Designing a minibinder for a nuclear transport factor 2 family protein

How can a small protein cover oily side chains that sit among charged ones? That is the problem posed by this site on a nuclear transport factor 2 family protein from Aurantimicrobium. Phenylalanine, valine and methionine share the surface with glutamate, arginine and lysine, so a binder has to bury hydrophobic groups while leaving polar groups either water or a partner.

Target sequence: MTDAGIQTLLDDYFELMHSQDMSLFDKVFHKDSNLYSSENDEIVIRPRDFYREQMEARTSPQDLGNVRRDKVLLVDQISPEVALAKVQLEMFGGVMQDYLSLLRVDGSWFVISKLYKQVGKSE

Starting binder sequence: GRKPVRWEDLSEEEQEEIMRRAREVAEESDNAPPQEVYATAENLKEGKSSLEKFYKLVLAYYEKILRGSEAARELVEEAREVLERLRRRQ

Here is the predicted structure of the unmutated complex.
């Protein structure tokens, strides 16, 4: 059974990604978090505040009429305060898989690292 | 401070060119990042952002991940030219 706080965080993460309800952003992403990807054999790092600016500056997947399909593939909690979630969602025509490293800090769960890849195309 | 340049401050030709380039970038690749560029341009068109913010995001992020396409290269070149012109207007 998945920790209820982790379930809430992942629900908020999916809502944030689809609707871009920015009131959820600071609840989901810890202030020290980063997003990482490998593009053209080079690392790309987006610090939390840069990612917030990007999300604020773009039309949401919801407003673009993207289909919302998200699911949790794995939750691996190794302690009361450390977990990993693997999730899948669709946005901007892509099927994305994310490895979300999660920490519980001050009684709340946050994403501390998002490592991600587009693994397919939306149908 | 200087007022941000908004969509309505642009000529019809400039508006059409921005959307054309963003659409071309989105059409050259099936990846989510090219579609994000289009979503960012749509937000500018909707009056929720500024021309400077749009092109700064192109240079700060999209240039890194949209390499190798003609449309992306043209968009990056345009971003540099526009931001330089806006800087000189201060």
């Amino acid at each position: 059974m998945t920790d209820a706080g982790i379930q809430t965080l992942l629900d908020d993460y999916f809502e944030l990604m689809h609707s871009q309800d920015m009131s959820l952003f600071d609840k989901v992403f810890h202030k020290d978090s980063n997003l990482y990807s490998s593009e053209n054999d080079e690392i790309v790092i987006r610090p939390r505040d840069f990612y917030r600016e990007q999300m604020e500056a773009r039309t949401s997947p919801q407003d673009l009429g993207n289909v919302r399909r998200d699911k949790v593939l794995l939750v691996d909690q190794i302690s009361p305060e450390v977990a990993l979630a693997k999730v899948q969602l669709e946005m901007f025509g892509g099927v994305m898989q994310d490895y979300l490293s999660l920490l519980r800090v001050d009684g709340s769960w946050f994403v501390i690292s998002k490592l991600y890849k587009q693994v397919g195309k939306s149908e | 401070g200087r007022k941000p340049v908004r969509w309505e401050d642009l000529s019809e030709e400039e508006q059409e060119e921005i959307m054309r380039r963003a659409r071309e970038v989105a059409e050259e690749s099936d990846n989510a990042p090219p579609q994000e560029v289009y979503a960012t341009a749509e937000n500018l068109k909707e009056g929720k952002s500024s021309l400077e913010k749009f092109y700064k995001l192109v240079l700060a992020y999209y240039e890194k991940i949209l390499r190798g396409s003609e449309a992306a290269r043209e968009l990056v070149e345009e971003a540099r030219e526009v931001l330089e012109r806006l800087r000189r207007r201060q």

In the starting design, the binder's helix 2 lies against the target's Arg58, Thr59 and Phe92, and the loop before it reaches the target's Gln118 and Lys121. Helix 3 covers the target's Val44, Arg46 and Phe50.

Structures and outcomes alike are computed rather than measured, with each effect drawn from a comparison of predicted interfaces. Every candidate is a mutated binder, made from and compared with the best design so far, called the current lead. The starting design is the first to hold that place.

1. Gln35, in the binder's helix 2, rests against the target's Phe92. What does p.Gln35Met do? Result: The mutation is predicted to be tolerated, and the current lead stays as it is. Methionine meets the same ring, which suggests that a long, flexible side chain can make this contact with or without a polar tip.

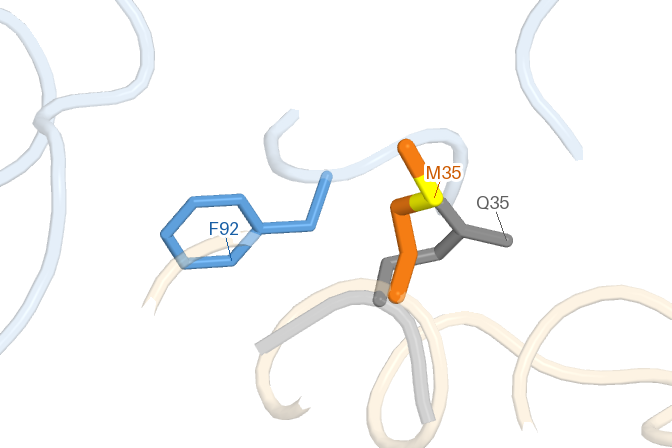
The p.Gln35Met site beside the target's Phe92, with the old side chain in gray, the new one in orange and target residues in blue. Each close-up shows one of several predicted models, with close polar atoms joined by dashes; the discussion ignores those that don't recur across predictions.

2. In helix 3, the binder's Tyr61 lies against the target's Val44, Arg46, Phe50 and Gln54. What happens when p.Tyr61Phe removes its hydroxyl? Result: Phenylalanine is predicted to be tolerated, with no clear gain, so tyrosine stays. The new ring still meets the target's Val44, Arg46 and Phe50, though no longer Gln54. The aromatic ring appears to matter more than the hydroxyl.

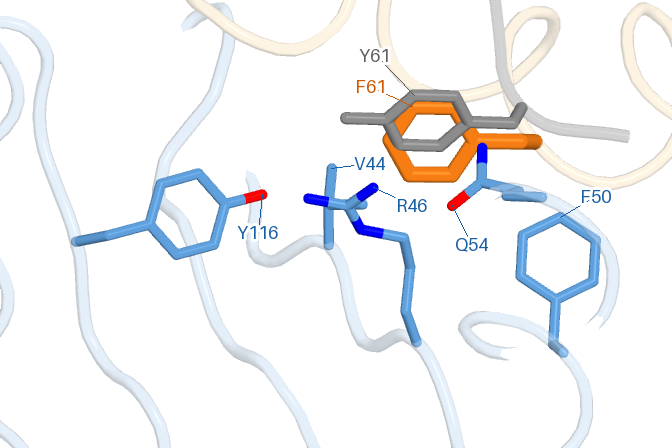
The p.Tyr61Phe site with the target's Val44, Arg46, Phe50, Gln54 and Tyr116.

3. The binder's Lys64, also in helix 3, only grazes the target's Asn40. How does p.Lys64Ala fare? Result: Shortening this side chain is predicted to be damaging, and lysine is kept. The candidate cannot be placed reliably on the target. The faint original contact does not explain the loss.

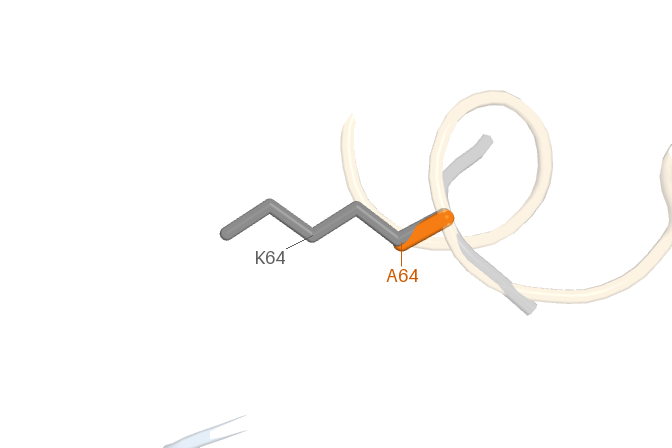
The p.Lys64Ala site, with the candidate laid onto the current lead's pose.

4. Next along helix 3, the binder's Ile65 sits against the target's strand residues Glu39 and Val44. What is the effect of p.Ile65Asn? Result: It is predicted to be severely damaging and is not carried forward. No dependable bound arrangement emerges. A likely reason is that a polar amide is a poor substitute for a branched hydrocarbon next to the target's valine.

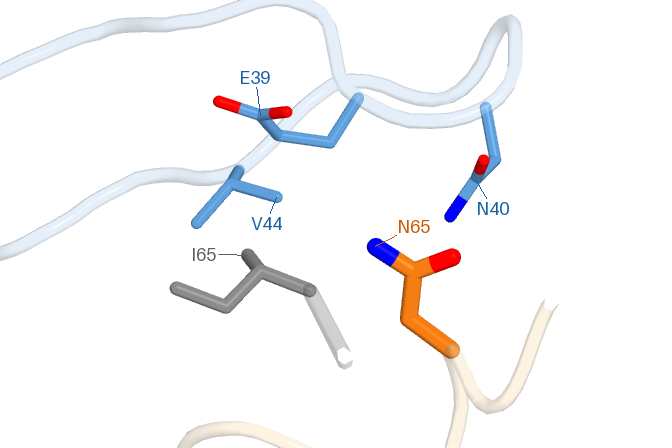
The p.Ile65Asn candidate laid onto the current lead's pose, near the target's Glu39, Asn40 and Val44.

5. Ala39, in the binder's helix 2, touches the target's Phe92 and hydrogen bonds through its backbone to the target's Thr59. How does p.Ala39Trp compare? Result: Tryptophan here is predicted to be damaging, so alanine remains. The modelled complex becomes uncertain. Backbone hydrogen bonds require the chains to approach closely, and the large indole ring may interfere with that approach.

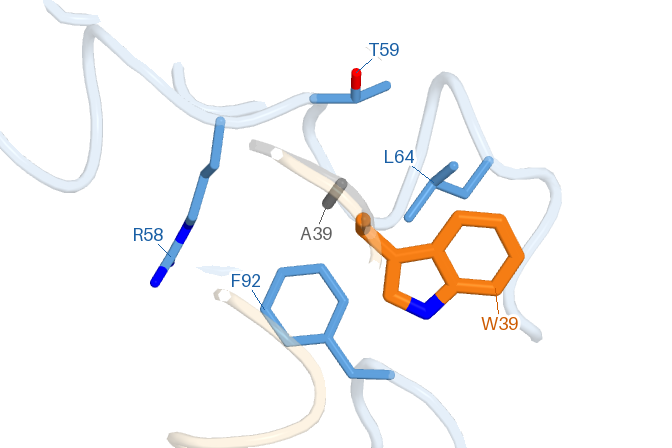
The p.Ala39Trp site with the target's Arg58, Thr59, Leu64 and Phe92.

6. From helix 2, the binder's Glu36 forms a salt bridge with the target's Arg58 and leans on its Phe92. What follows from p.Glu36Tyr? Result: The exchange is predicted to be damaging, and the current lead is unchanged. The candidate's position on the target is unresolved. Tyrosine could in principle meet the phenylalanine, but it offers the arginine no negative charge, which plausibly accounts for the loss.

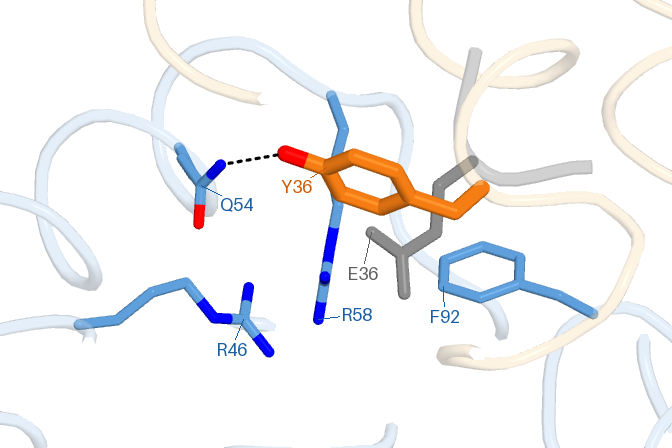
The p.Glu36Tyr site with the target's Arg46, Gln54, Arg58 and Phe92.

7. The binder's Asn31, in the loop before helix 2, makes glancing contact with the target's Gln118. What does p.Asn31Glu do? Result: This mutation is predicted to be advantageous, and the candidate becomes the current lead. Glu31 lightly touches the target's Asn40 and Gln118, while the binder's Glu36 gains a hydrogen bond to the target's Gln54. With so little direct contact, the benefit may be indirect, perhaps through a shift in how the loop and helix sit.

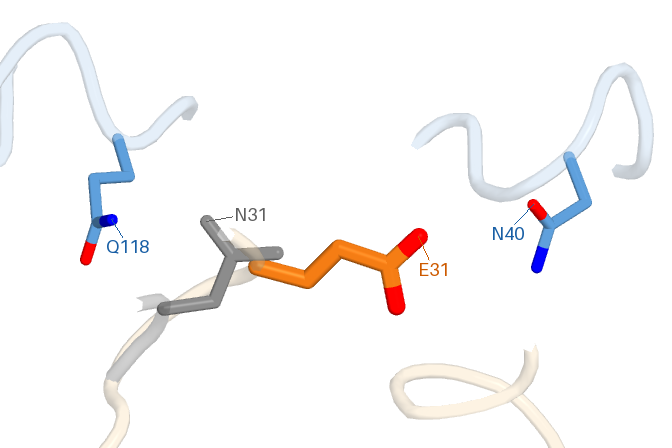
The p.Asn31Glu site with the target's Asn40 and Gln118.

8. Farther along helix 2, the binder's Asn43 lies against the target's Ala57 and Arg58. How does p.Asn43Trp fare? Result: The substitution is predicted to be severely damaging and is set aside. The prediction yields no trustworthy placement for the binder. This position faces the point where a target helix gives way to a loop, and there is probably too little room for an indole.

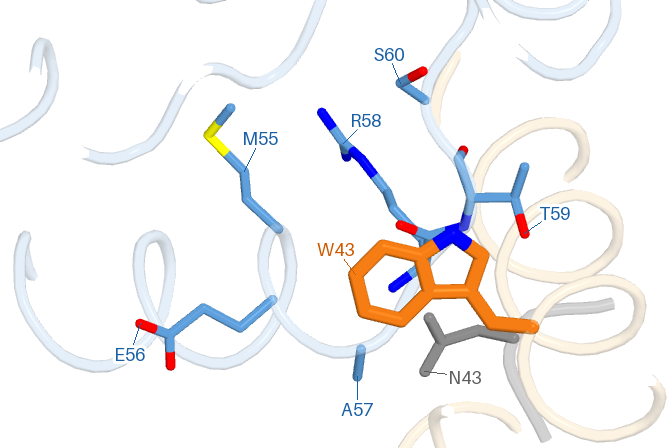
The p.Asn43Trp candidate laid onto the current lead's pose, beside target residues Met55 through Ser60.

9. Ala60, in the binder's helix 3, touches the target's Phe50. What is the effect of p.Ala60Trp? Result: Here tryptophan is predicted to be strongly advantageous, and it joins Glu31 in the current lead. Trp60 spans the target's Val44, Arg46 and Phe50, and the binder's Lys56 gains a salt bridge with the target's Glu53. Elsewhere, the binder's Ala39 shifts its packing from the target's Phe92 to Thr59, Tyr61 leaves the target's Val44, and Glu36 loses its hydrogen bond to the target's Gln54. The broad ring seems to outweigh those losses by covering surface that a methyl group cannot reach.

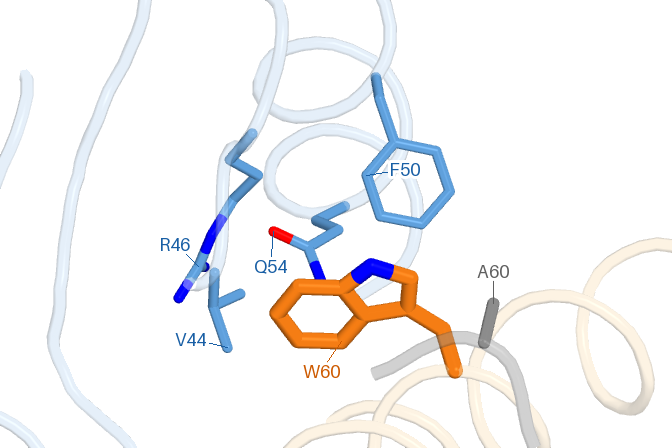
The p.Ala60Trp site with the target's Val44, Arg46, Phe50 and Gln54.

10. With Trp60 beside it, the binder's Tyr61 now only brushes the target's Gln54 and Arg58. How does p.Tyr61Met compare? Result: Methionine is predicted to be damaging, so tyrosine is retained. Met61 keeps a faint contact with the target's Gln54, and the binder's Asn43 gains a hydrogen bond to the backbone of the target's Ala57. These contacts do not explain the decline. Given the earlier tolerance of phenylalanine, an aromatic ring may help support the surrounding packing.

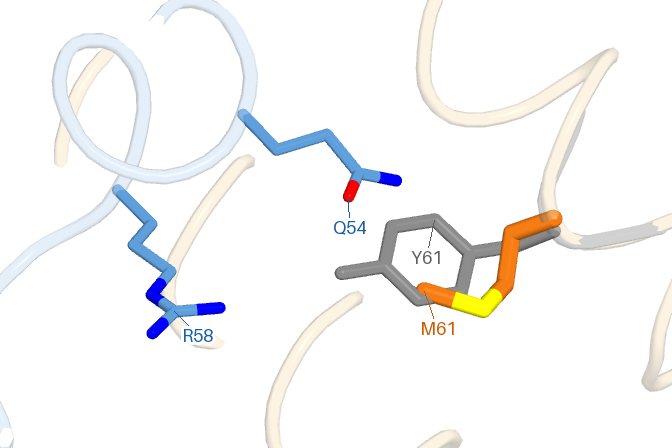
The p.Tyr61Met site with the target's Gln54 and Arg58.

11. The binder's Lys56, in helix 3, rests on the target's Phe50 and forms a salt bridge with its Glu53. What follows from p.Lys56Tyr? Result: Replacing the lysine is predicted to be severely damaging, and the current lead stands. The candidate has no well-defined position on the target. Lysine probably suits this spot because it offers both a hydrocarbon stem to the ring and a positive tip to the carboxylate, whereas tyrosine lacks the charge.

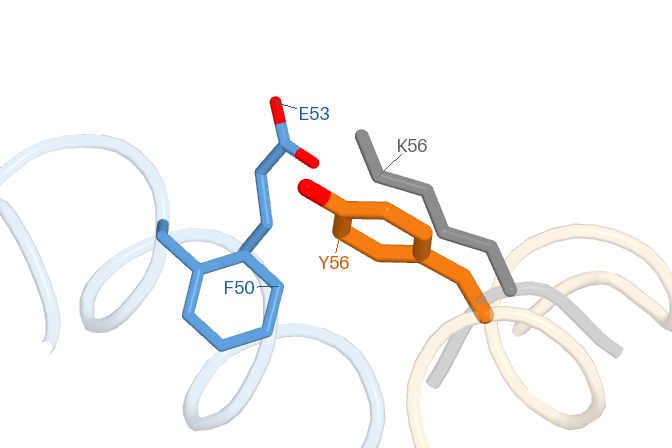
The p.Lys56Tyr site with the target's Phe50 and Glu53.

12. In helix 2, the binder's Ala39 now nestles against the target's Thr59, their backbones joined by a hydrogen bond. What does p.Ala39Leu do? Result: The mutation is predicted to be severely damaging, so alanine stays. Leu39 reaches the target's Leu64 and Phe92, but the backbone hydrogen bond disappears, and the binder's Gln35 loses its contact with Phe92. As with tryptophan at this position, a side chain larger than alanine's seems to disturb the close fit, and new hydrophobic contacts do not make up for it.

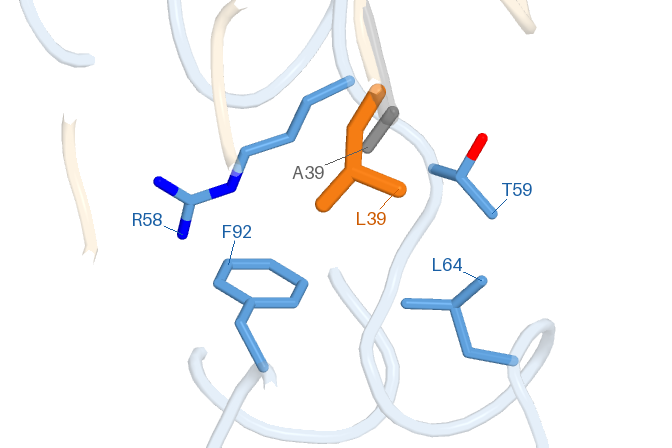
The p.Ala39Leu site with the target's Arg58, Thr59, Leu64 and Phe92.

13. One helical turn away, the binder's Asn43 still meets the target's Ala57 and Arg58. How does p.Asn43Gly fare? Result: Removing the side chain is predicted to be advantageous, and the current lead now carries Gly43 too. Glycine only skims the target's Ala57, Arg58 and Thr59. The binder's Glu46, however, now lies against the target's Thr59 and hydrogen bonds to it, while Ala39 moves its packing from that threonine back to the target's Phe92. Less bulk may let helix 2 settle against the target's loop, a reading that also fits the damage predicted for tryptophan here.

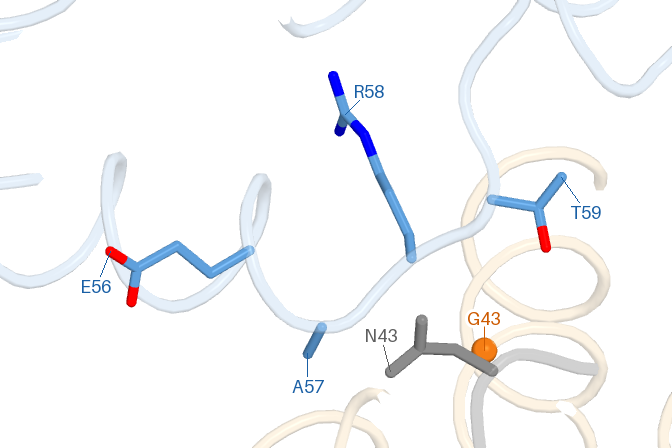
The p.Asn43Gly site with the target's Glu56, Ala57, Arg58 and Thr59.

14. Thr40, in the binder's helix 2, is just within reach of the target's Ala57 and Arg58. What is the effect of p.Thr40Lys? Result: Lysine is predicted to be severely damaging and is not adopted. The modelled arrangement is too uncertain to reveal new contacts. One possible cause is repulsion between the added positive charge and the target's Arg58.

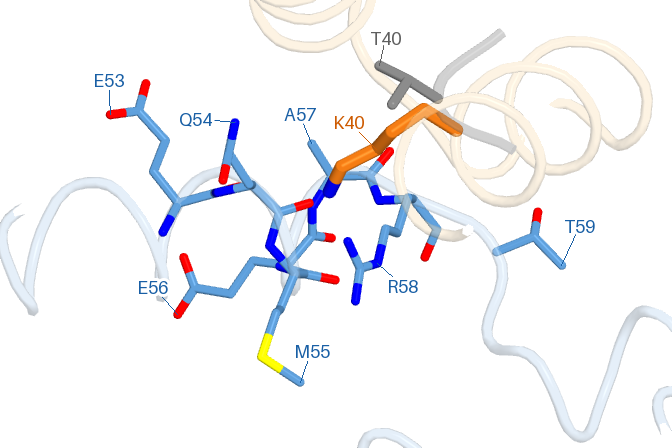
The p.Thr40Lys candidate laid onto the current lead's pose, beside target residues Glu53 through Thr59.

15. Near the start of helix 2, the binder's Pro33 makes marginal contact with the target's Gln118. How does p.Pro33Thr compare? Result: The change is predicted to be tolerated, leaving the current lead in place. Thr33 has no consistent contact with the target. The binder also loses the packing of Ser49 on the target's Ala57 and of Leu57 on the target's Gln54, along with the salt bridge from Lys56 to the target's Glu53. The contacts do not show why these losses cost so little, but they caution against treating that salt bridge as indispensable.

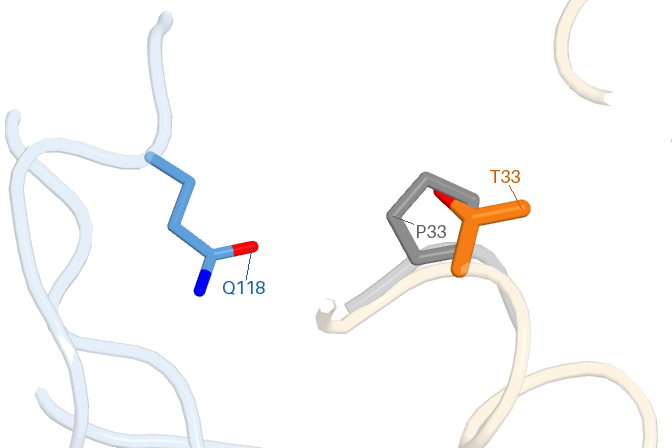
The p.Pro33Thr site with the target's Gln118.

16. The binder's Thr40 remains in light contact with the target's Ala57 and Arg58. What follows from p.Thr40Tyr? Result: Tyrosine is predicted to be tolerated, with no clear advantage, so threonine is kept. Tyr40 lies against the target's Gln54, Ala57 and Arg58. The binder's Pro33 gains contact with the target's Phe92 and Met96, and its Pro34 with the target's Gly93. Meanwhile, the binder's Asp30 and Glu46 stop packing against the target's Lys121 and Thr59, respectively. Gains and losses may cancel. Since a large neutral ring fits, the trouble with lysine here is more likely charge than size.

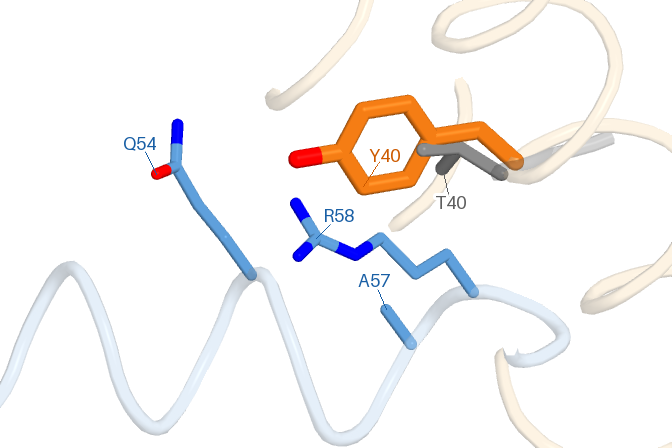
The p.Thr40Tyr site with the target's Gln54, Ala57 and Arg58.

The best design overall is p.Asn31Glu/p.Asn43Gly/p.Ala60Trp. This combination is predicted to be strongly advantageous relative to the start, and its interface is modelled with confidence.

Final binder sequence: GRKPVRWEDLSEEEQEEIMRRAREVAEESDEAPPQEVYATAEGLKEGKSSLEKFYKLVLWYYEKILRGSEAARELVEEAREVLERLRRRQ

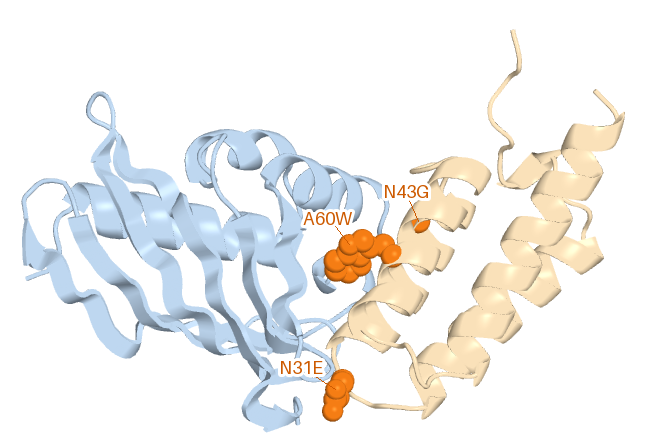
The whole final complex, with the target in pale blue, the binder in pale orange and the side chains that differ from the start as orange spheres.

What does this target want from a binder? On helix 3, the predictions favor broad hydrophobic coverage: tryptophan at binder position 60 over the target's Val44, Arg46 and Phe50, an aromatic ring at 61, and a hydrophobic side chain such as isoleucine at 65. They also favor keeping lysine at 56, near the target's Glu53, and at 64, which meets the target's Val44 in the final model. The binder's Leu57 adds packing against the target's Phe50, although no candidate tests it.

On helix 2, the predictions favor a close approach to the target's Thr59 loop, with alanine at binder position 39 and glycine at 43. They favor glutamate at 36, which pairs with the target's Arg46 and Arg58 in the final model, and glutamate at 31 in the preceding loop, beside the target's Gln118. Untested polar contacts extend the interface: the binder's Asp30, Glu46 and Arg67 meet the target's Lys121, Thr59 and Glu42, respectively. There is some freedom in the binder for threonine at 33, methionine at 35 or tyrosine at 40.

The predictions disfavor bulky side chains at binder positions 39 and 43, lysine at 40, tyrosine in place of the charges at 36 and 56, methionine at 61, alanine at 64 and a polar amide at 65. Overall, they favor a large ring over the target's Phe50 patch, small residues against its Thr59 loop, and complementary charges around both.